# A minibinder against a DUF6011 domain-containing protein

The target is a DUF6011 domain-containing protein from Desulfosarcina variabilis.

Target sequence: MLQNPAQFIKAGKAIFTIQNVETGNRFTYKAKKADKDDVWFISVLNGPDNYSNYQYIGCLFGDDFRLTKKSKITRDAPSYKAFAWTWTRLQQNNLPFNVEIHHEGRCGRCGRRLTVPSSIETGYGEECAKIIGG

Starting binder: QLDDFVDPRFWDRIMAYFKKNGASPELLAKAAAGRRGELSDEEYRRFMGEIDDMFDDALEKDEAEEEQ

In silico complex, binder last:
């Protein structure tokens, strides 16, 4: 379980899973920081592994999550609802205990595979953890 | 409906974003009018469409760079 999920999601190259442990519903997303200030692109995994077949759902602009004309899903899609609801609860510091957010073994900032126990616990490689923390 | 509600802080963020990224004075004026609640429904939709286009252009650039 990530210590600061909102920070991780905005870290640069985050891959993360949102799971409701009561219903078993889960979705894996990636959030990539755009070159432009305050923008992140959010996509959801629509395939058999965590590296391919991501489908663009929308962007963060500051704390605001929005669909754009290029979004591949609608507001009725379960993957949209899961991220939008979770993000709202994170901004309120009010994520219920039955909703868990996990990284998928890659550094949230640079995207490199995590191989040491301390990095797996934080979600960042050692160098990136220093940059995120400081 | 509720999903379309725009926080007033959105307008401040978009104006700051425009300033940093060199948006036209016309776009800045539209954002300022939007913050004051002065856009008609059609002006609002047109402005948000322009915002969507801007973010979608950034997405396309990012996807092209990722393929490198």
């Amino acid at each position: 379980m990530l210590q600061n999920p909102a920070q991780f999601i905005k870290a640069g190259k985050a891959i993360f899973t949102i799971q409701n442990v009561e219903t078993g519903n889960r979705f894996t997303y990636k959030a990539k920081k755009a070159d432009k200030d305050d923008v992140w692109f959010i996509s959801v995994l629509n395939g058999p592994d965590n590296y391919s077949n991501y489908q663009y759902i929308g962007c963060l602009f500051g704390d605001d999550f929005r669909l754009t004309k290029k979004s591949k899903i609608t507001r009725d899609a379960p993957s949209y609802k899961a991220f939008a609801w979770t993000w709202t609860r994170l901004q309120q510091n009010n994520l219920p205990f039955n909703v868990e957010i996990h990284h998928e073994g890659r550094c949230g900032r640079c995207g490199r595979r995590l191989t040491v126990p301390s990095s797996i616990e934080t979600g960042y490689g050692e160098e990136c953890a220093k940059i995120i923390g400081g | 409906q509720l999903d379309d509600f725009v926080d007033p802080r959105f307008w401040d963020r978009i104006m700051a974003y425009f300033k940093k990224n060199g948006a036209s004075p016309e776009l800045l004026a539209k954002a300022a009018a939007g913050r004051r609640g002065e856009l008609s429904d059609e002006e609002y939709r047109r402005f948000m469409g322009e915002i969507d286009d801007m973010f979608d252009d950034a997405l396309e650039k990012d996807e092209a760079e990722e393929e490198q």

All structures and binding outcomes here are computed predictions, and none comes from an assay.

## The target's aromatic side chains

The first trial makes the swap Ile14Leu in the binder's second helix, where isoleucine rests against target Phe61. Given this swap, the model expects improved binding, and the design becomes the running best. Leucine touches the same ring, so the contacts do not explain the gain, though leucine generally suits a helix better.

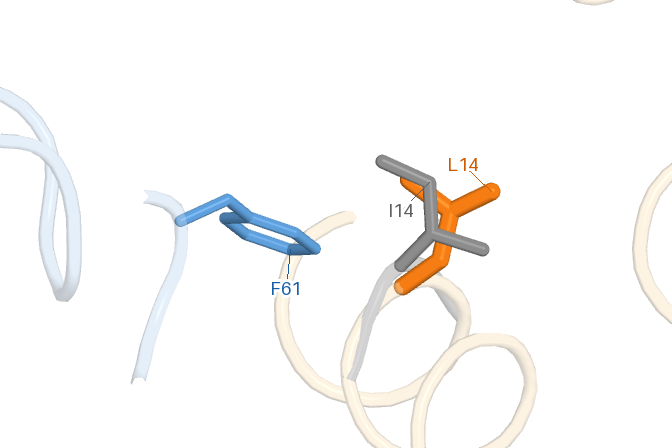
Ile14Leu beside target Phe61, with the old side chain gray, the new one orange and the target's residues blue. Here and below, any dashes link polar atoms that lie close in one sampled model; the description keeps to bonds found in a majority of the models.

Trial 2 combines Val6Lys, Leu59Arg and Lys61Arg. Only Leu59, in the fourth helix, has steady partners: target Phe41, Tyr56 and Lys70. With these swaps, the binder ends up binding better in the prediction, and all three are kept. Arg59 leaves Lys70 but stays on the rings, which plausibly suit its long stem and positive tip. Binder Lys20 and Asn21 also gain hydrogen bonds to the target's Lys36 backbone and Asp37, respectively. No single swap can take the credit.

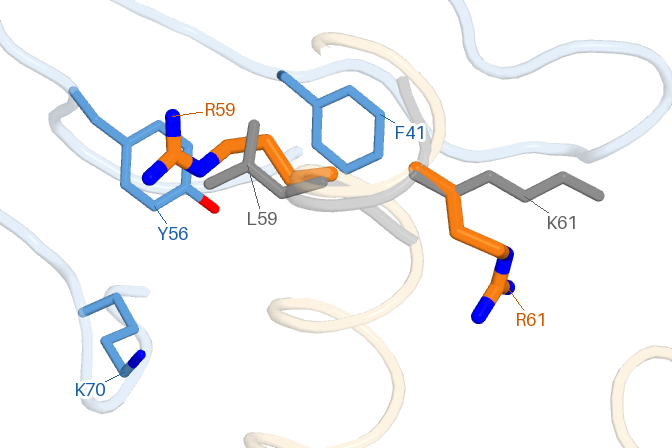
Leu59Arg and Lys61Arg, with target Phe41, Tyr56 and Lys70.

Trial 3 brings Lys20Tyr, Arg59Met and Asp62Trp. Lys20 holds target Lys36 and Asp37, Arg59 lies on the rings, and Asp62 touches target Phe41 while forming a salt bridge with target Lys32. Following these swaps, the binder is predicted to bind far less tightly, and they are discarded. The model cannot place it reliably on the target. Removing complementary charges while adding bulk may be the cause.

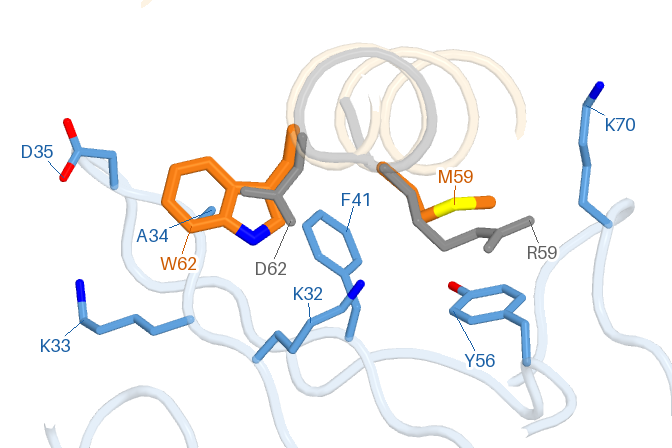
Asp62Trp and Arg59Met, with target Lys32, Asp35, Phe41 and Tyr56 among the residues drawn.

## The charged loops and the strands between them

Trial 4 tests Glu60Lys, reversing a charge that pairs with target Lys70. Compared with the running best, the swap is predicted to reduce affinity, so Glu60 stays. The lysine finds no steady partner, and binder Asn21 loses its hydrogen bond to target Asp37. A positive charge near the target's Lys69 and Lys70 is probably unwelcome.

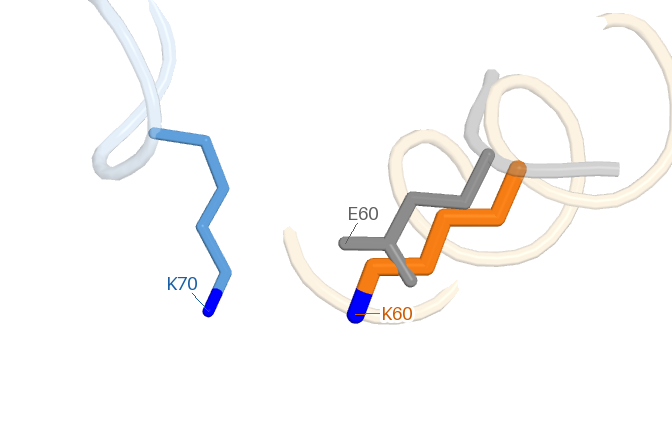
Glu60Lys and target Lys70.

Trial 5 joins Arg9Glu, Lys20Arg and Asp62Glu. Arg9 has no lasting contact, Lys20 holds target Lys36 and Asp37, and Asp62 meets target Lys32 and Phe41. If the binder is given these swaps, it is predicted to bind better, and they carry forward. Arg20 retains the backbone hydrogen bond and salt bridge. Glu62 keeps the pairing with Lys32 and now reaches target Ala34 and the backbone of target Asp35. Longer side chains of unchanged charge may fit this loop better, although no swap is isolated.

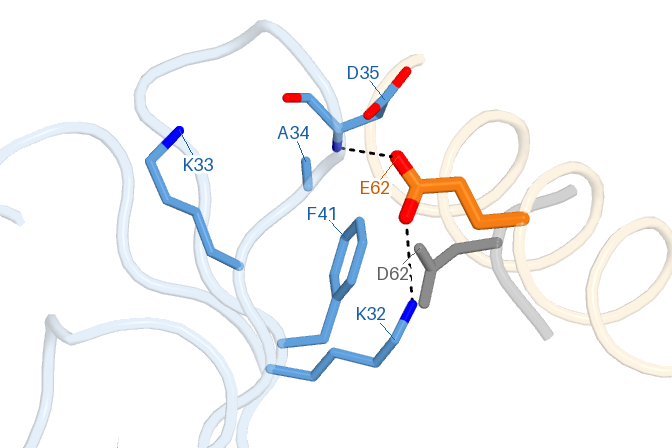
Asp62Glu, with target Lys32, Lys33, Ala34, Asp35 and Phe41.

Trial 6 consists of Tyr17Phe, Lys19Arg and Glu67Asn. Of the old residues, only Tyr17 engages the target, at Asp37, Val39 and Phe61. Given these swaps, the model expects stronger binding, and all three join the running best. Phe17 keeps the same neighbours, while binder Gly49 and Asp52 gain contact with target Lys69. This largely nonpolar spot may have no use for a hydroxyl, but the other swaps could also contribute.

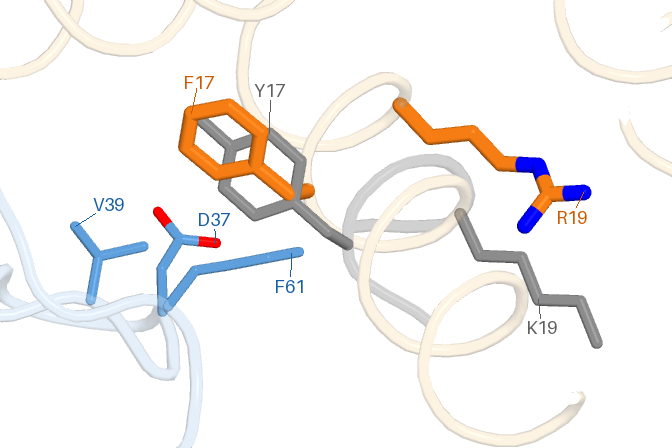
Tyr17Phe and Lys19Arg, with target Asp37, Val39 and Phe61.

Trial 7 is Ala58Leu, at a position where alanine only grazes target Phe41. With leucine, the binder ends up with better predicted binding, and the swap is kept. Leu58 nestles against target Asp37, Val39 and Phe41, apparently filling space that a methyl group leaves empty. Binder Asp56 also settles against target Thr68, though the recently gained Lys69 contacts lapse.

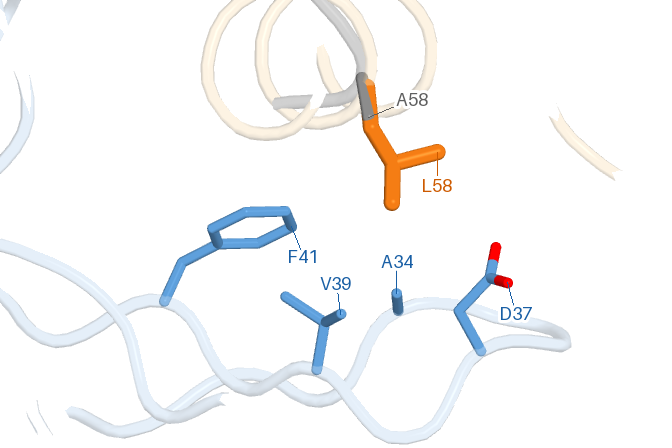
Ala58Leu, with target Ala34, Asp37, Val39 and Phe41.

Trial 8 makes the swap Asp56Asn. The aspartate hydrogen-bonds to target Thr68 and to the backbone of target Lys69 and Lys70. Following this change, the binder is expected to bind less tightly, and Asp56 stays. Asparagine merely leans on Lys70, and the hydrogen bonds disappear. Since the two side chains are nearly the same size, the loop seems to need a carboxylate, whose oxygens can both accept hydrogen bonds.

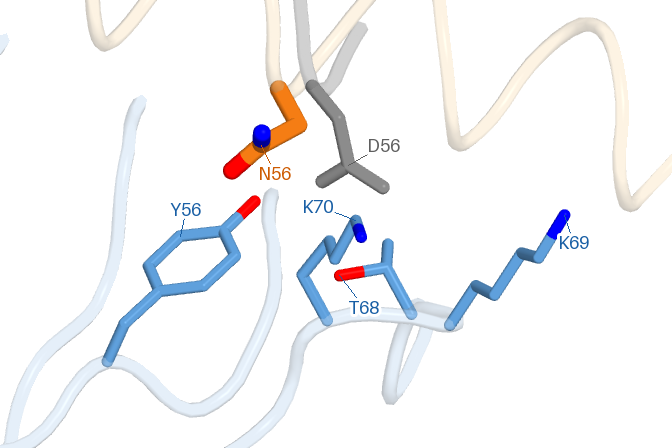
Asp56Asn, with target Tyr56, Thr68, Lys69 and Lys70.

Trial 9 combines Arg13Lys, Arg20Lys and Leu58Ala. Arg13 pairs with target Asp38 and covers target Phe61 and Gly62, Arg20 holds target Lys36 and Asp37, and Leu58 sits against target Asp37, Val39 and Phe41. Compared with the running best, this set is predicted to reduce affinity sharply and is dropped. Lys13 keeps its salt bridge but loses Gly62, Lys20 keeps only the backbone hydrogen bond, and Ala58 hardly reaches Phe41. Trial 7 suggests that losing leucine explains part of the decline.

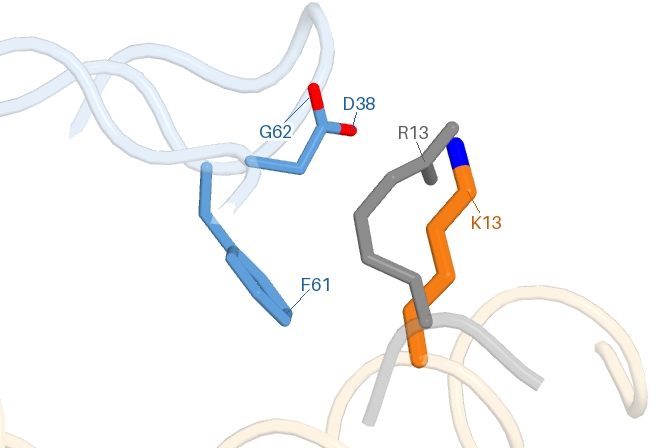
Arg13Lys, with target Asp38, Phe61 and Gly62.

Trial 10 brings Arg20Asn, Asp56Ser and Glu66Tyr. Arg20 pairs with target Asp37 and holds target Lys36, Asp56 grips the target's Thr68–Lys70 loop, and Glu66 pairs with target Lys32. If given these swaps, the binder is expected to bind worse, so none is kept. Asn20 hydrogen-bonds to Asp37 and Ser56 to Thr68, but their backbone bonds to the target are gone, and Tyr66 has no steady partner. Short neutral side chains seem poor substitutes at these loops.

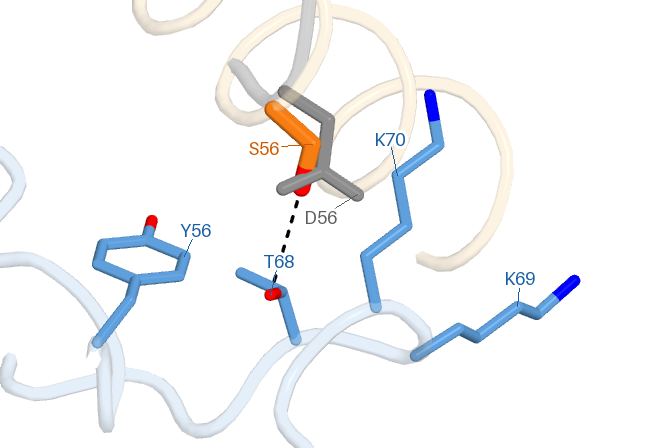
Asp56Ser, with target Tyr56, Thr68, Lys69 and Lys70.

Trial 11 is Glu60Ala, which removes the binder's carboxylate opposite target Lys70. Given this swap, the model expects essentially unaltered binding, and the running best stands. Alanine makes no lasting contact, and nothing else shifts. The salt bridge therefore seems dispensable, which suggests that the penalty in trial 4 comes from the added positive charge.

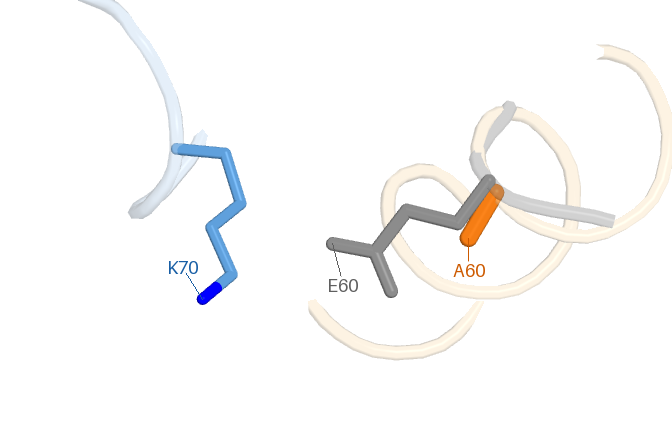
Glu60Ala and target Lys70.

Trial 12 joins Asp56Glu, Arg59Tyr and Glu66Asp. The old residues contact the target's Thr68–Lys70 loop, its Phe41 and Tyr56 rings, and its Lys32, respectively. With these swaps, the binder ends up binding worse in the model, and they are set aside. Tyr59 and Asp66 keep those partners. Glu56 still bonds to Thr68 but no longer to the loop's backbone, so the extra methylene may put its carboxylate out of register. The other swaps may share the cost.

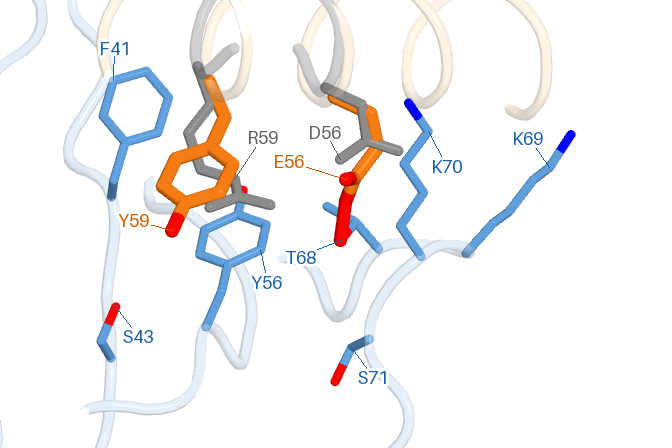
Asp56Glu and Arg59Tyr, with target Phe41, Tyr56, Thr68, Lys69 and Lys70 among the residues drawn.

Trial 13 tests Asp56Ser, Leu58Val and Glu62Asp. Asp56 holds the target's Thr68–Lys70 loop, Leu58 meets target Asp37, Val39 and Phe41, and Glu62 now lies against target Ala34 and Asp35. Following these swaps, the binder is predicted to bind much less tightly, and none is retained. Ser56 makes no hydrogen bond to the loop, and Val58 reaches only Phe41. Asp62 keeps the backbone bond to Asp35 but brings its charge close to that residue's own. Lost reach and repulsion probably add up.

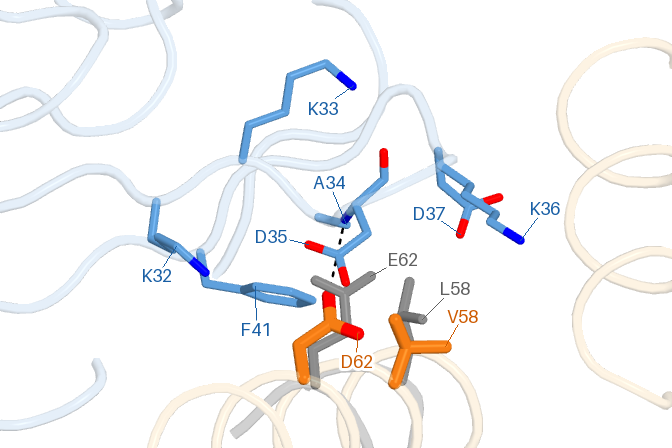
Glu62Asp and Leu58Val, with target Lys32 through Asp37 and Phe41.

## Around target Phe61, Lys32 and Phe41

Trial 14 combines Phe10Lys, Arg13Gln and Phe17Tyr. All three old residues touch target Phe61, and Arg13 also pairs with target Asp38. Compared with the running best, the set is predicted to reduce affinity greatly and is discarded. Lys10 leaves the ring for a salt bridge with target Asp64. Gln13 offers Asp38 a neutral hydrogen bond, and Tyr17 keeps the position's contacts. The new ion pair likely cannot repay both the uncovering of Phe61 and the weaker link to Asp38.

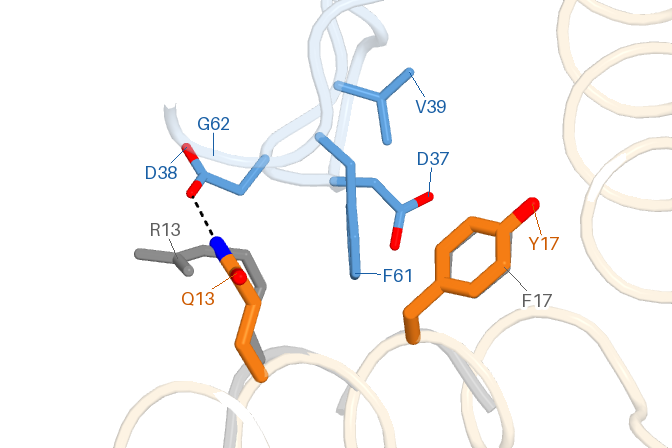
Arg13Gln and Phe17Tyr, with target Asp37, Asp38, Val39, Phe61 and Gly62.

Trial 15 makes the swap Glu66Ala, where the glutamate pairs with target Lys32. If given alanine here, the binder is predicted to bind about as well as before, and the running best is unchanged. Ala66 has no steady partner. So near the end of the chain, the salt bridge is probably exposed to water and worth little.

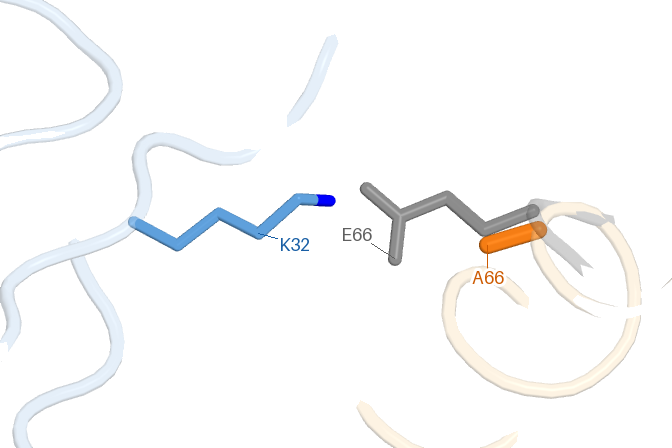
Glu66Ala and target Lys32.

Trial 16 is Arg59Lys, at the position resting on target Phe41 and Tyr56. Given this swap, the model expects much the same binding, and Arg59 remains. Lysine lies on the same rings, suggesting that either long, positively charged side chain will serve.

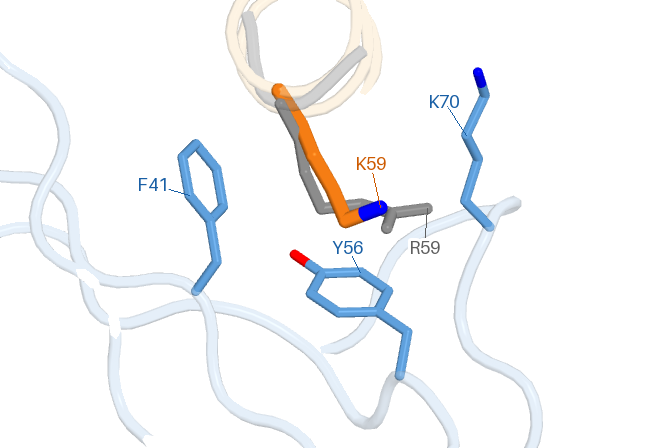
Arg59Lys, with target Phe41, Tyr56 and Lys70.

Trial 17 tests Arg13His, replacing the residue that spans target Asp38, Phe61 and Gly62. With histidine, the binder ends up with weaker predicted binding, so Arg13 stays. His13 hydrogen-bonds to Asp38 but forms no salt bridge and loses Phe61 and Gly62. Shorter and mostly neutral, it apparently cannot both match the acid and cover the ring.

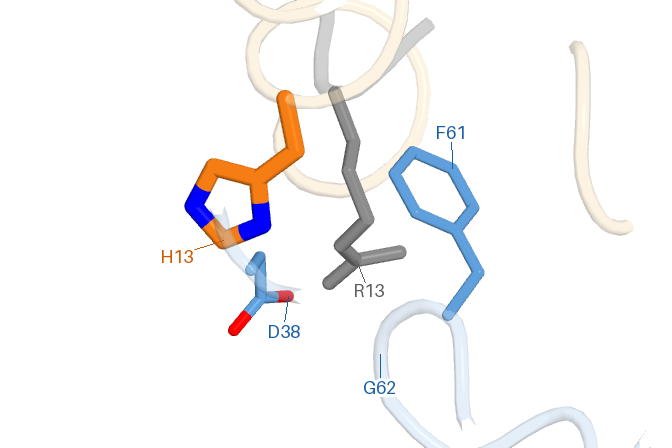
Arg13His, with target Asp38, Phe61 and Gly62.

## The fourth helix and the target's Thr68–Lys70 loop

Trial 18 brings Asp53Pro, Phe55Met and Glu60Lys. Asp53 pairs with target Lys69, Phe55 sits on target Val39, Cys59 and Phe61, and Glu60 pairs with target Lys70. Following these swaps, the binder is expected to bind far less tightly, and they are dropped. Met55 keeps the nonpolar contacts, but both salt bridges vanish, and binder Asp56 loses its bonds to target Thr68 and the Lys70 backbone. Proline may distort the helix, adding to the penalty already seen for Glu60Lys.

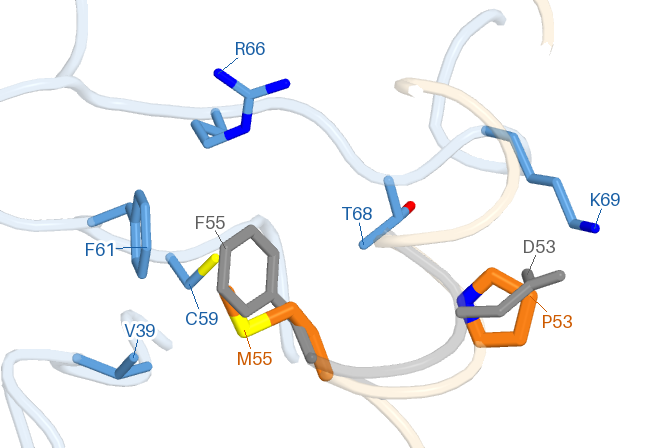
Phe55Met and Asp53Pro, with target Val39, Cys59, Phe61, Arg66, Thr68 and Lys69.

Trial 19 makes the swap Asp56Ser alone, replacing the aspartate bonded to the target's Thr68–Lys70 loop. Compared with the running best, it is predicted to reduce affinity and is not kept. Serine just brushes target Tyr56, while binder Asp52 loses target Thr68 and binder Leu58 loses target Val39. The aspartate thus appears to seat this stretch of helix, and its loss probably contributes to the declines in trials 10 and 13.

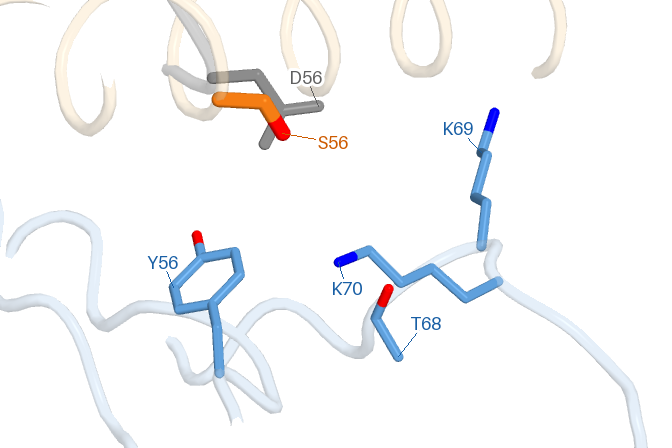
Asp56Ser, with target Tyr56, Thr68, Lys69 and Lys70.

## The whole interface

The best design overall is the one reached in trial 7, carrying the swaps of trials 1, 2, 5, 6 and 7. It is predicted to bind far better than the starting binder, and its modelled interface is confident.

Final binder: QLDDFKDPEFWDRLMAFFRRNGASPELLAKAAAGRRGELSDEEYRRFMGEIDDMFDDLREREEAEENQ

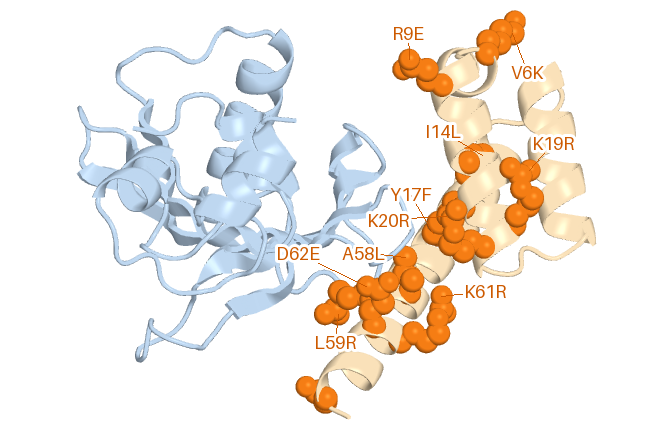
The final complex, with the target pale blue, the binder pale orange and the side chains that differ from the start as orange spheres.

The predictions favor a nonpolar centre. Binder Phe10, Leu14, Phe17 and Phe55 surround target Phe61, and Leu58 fills the space by target Val39 and Phe41. Single swaps support leucine at positions 14 and 58, while the evidence on the phenylalanines comes only from grouped swaps. Binder position 59, over target Phe41 and Tyr56, accepts arginine or lysine.

Around this centre, the predictions favor charged side chains of the proper length. Binder Asp56 is the clearest case, since asparagine, serine and glutamate all lose its bonds to the backbone of target Lys69 and Lys70. Binder Arg13 serves both target Asp38 and Phe61. With less direct evidence, binder Arg20 suits target Lys36 and Asp37, and binder Glu62 suits target Ala34 and Asp35. The salt bridges of binder Glu60 and Glu66 each appear optional.

The changes to avoid, by these predictions, are replacing the binder's Asp56, shrinking its Leu58 or Arg13, and putting lysine at its position 60. Grouped swaps also caution against stripping nonpolar cover from target Phe61, placing proline within the binder's fourth helix, and trading the charged residues at binder positions 20 and 62 for bulky aromatics.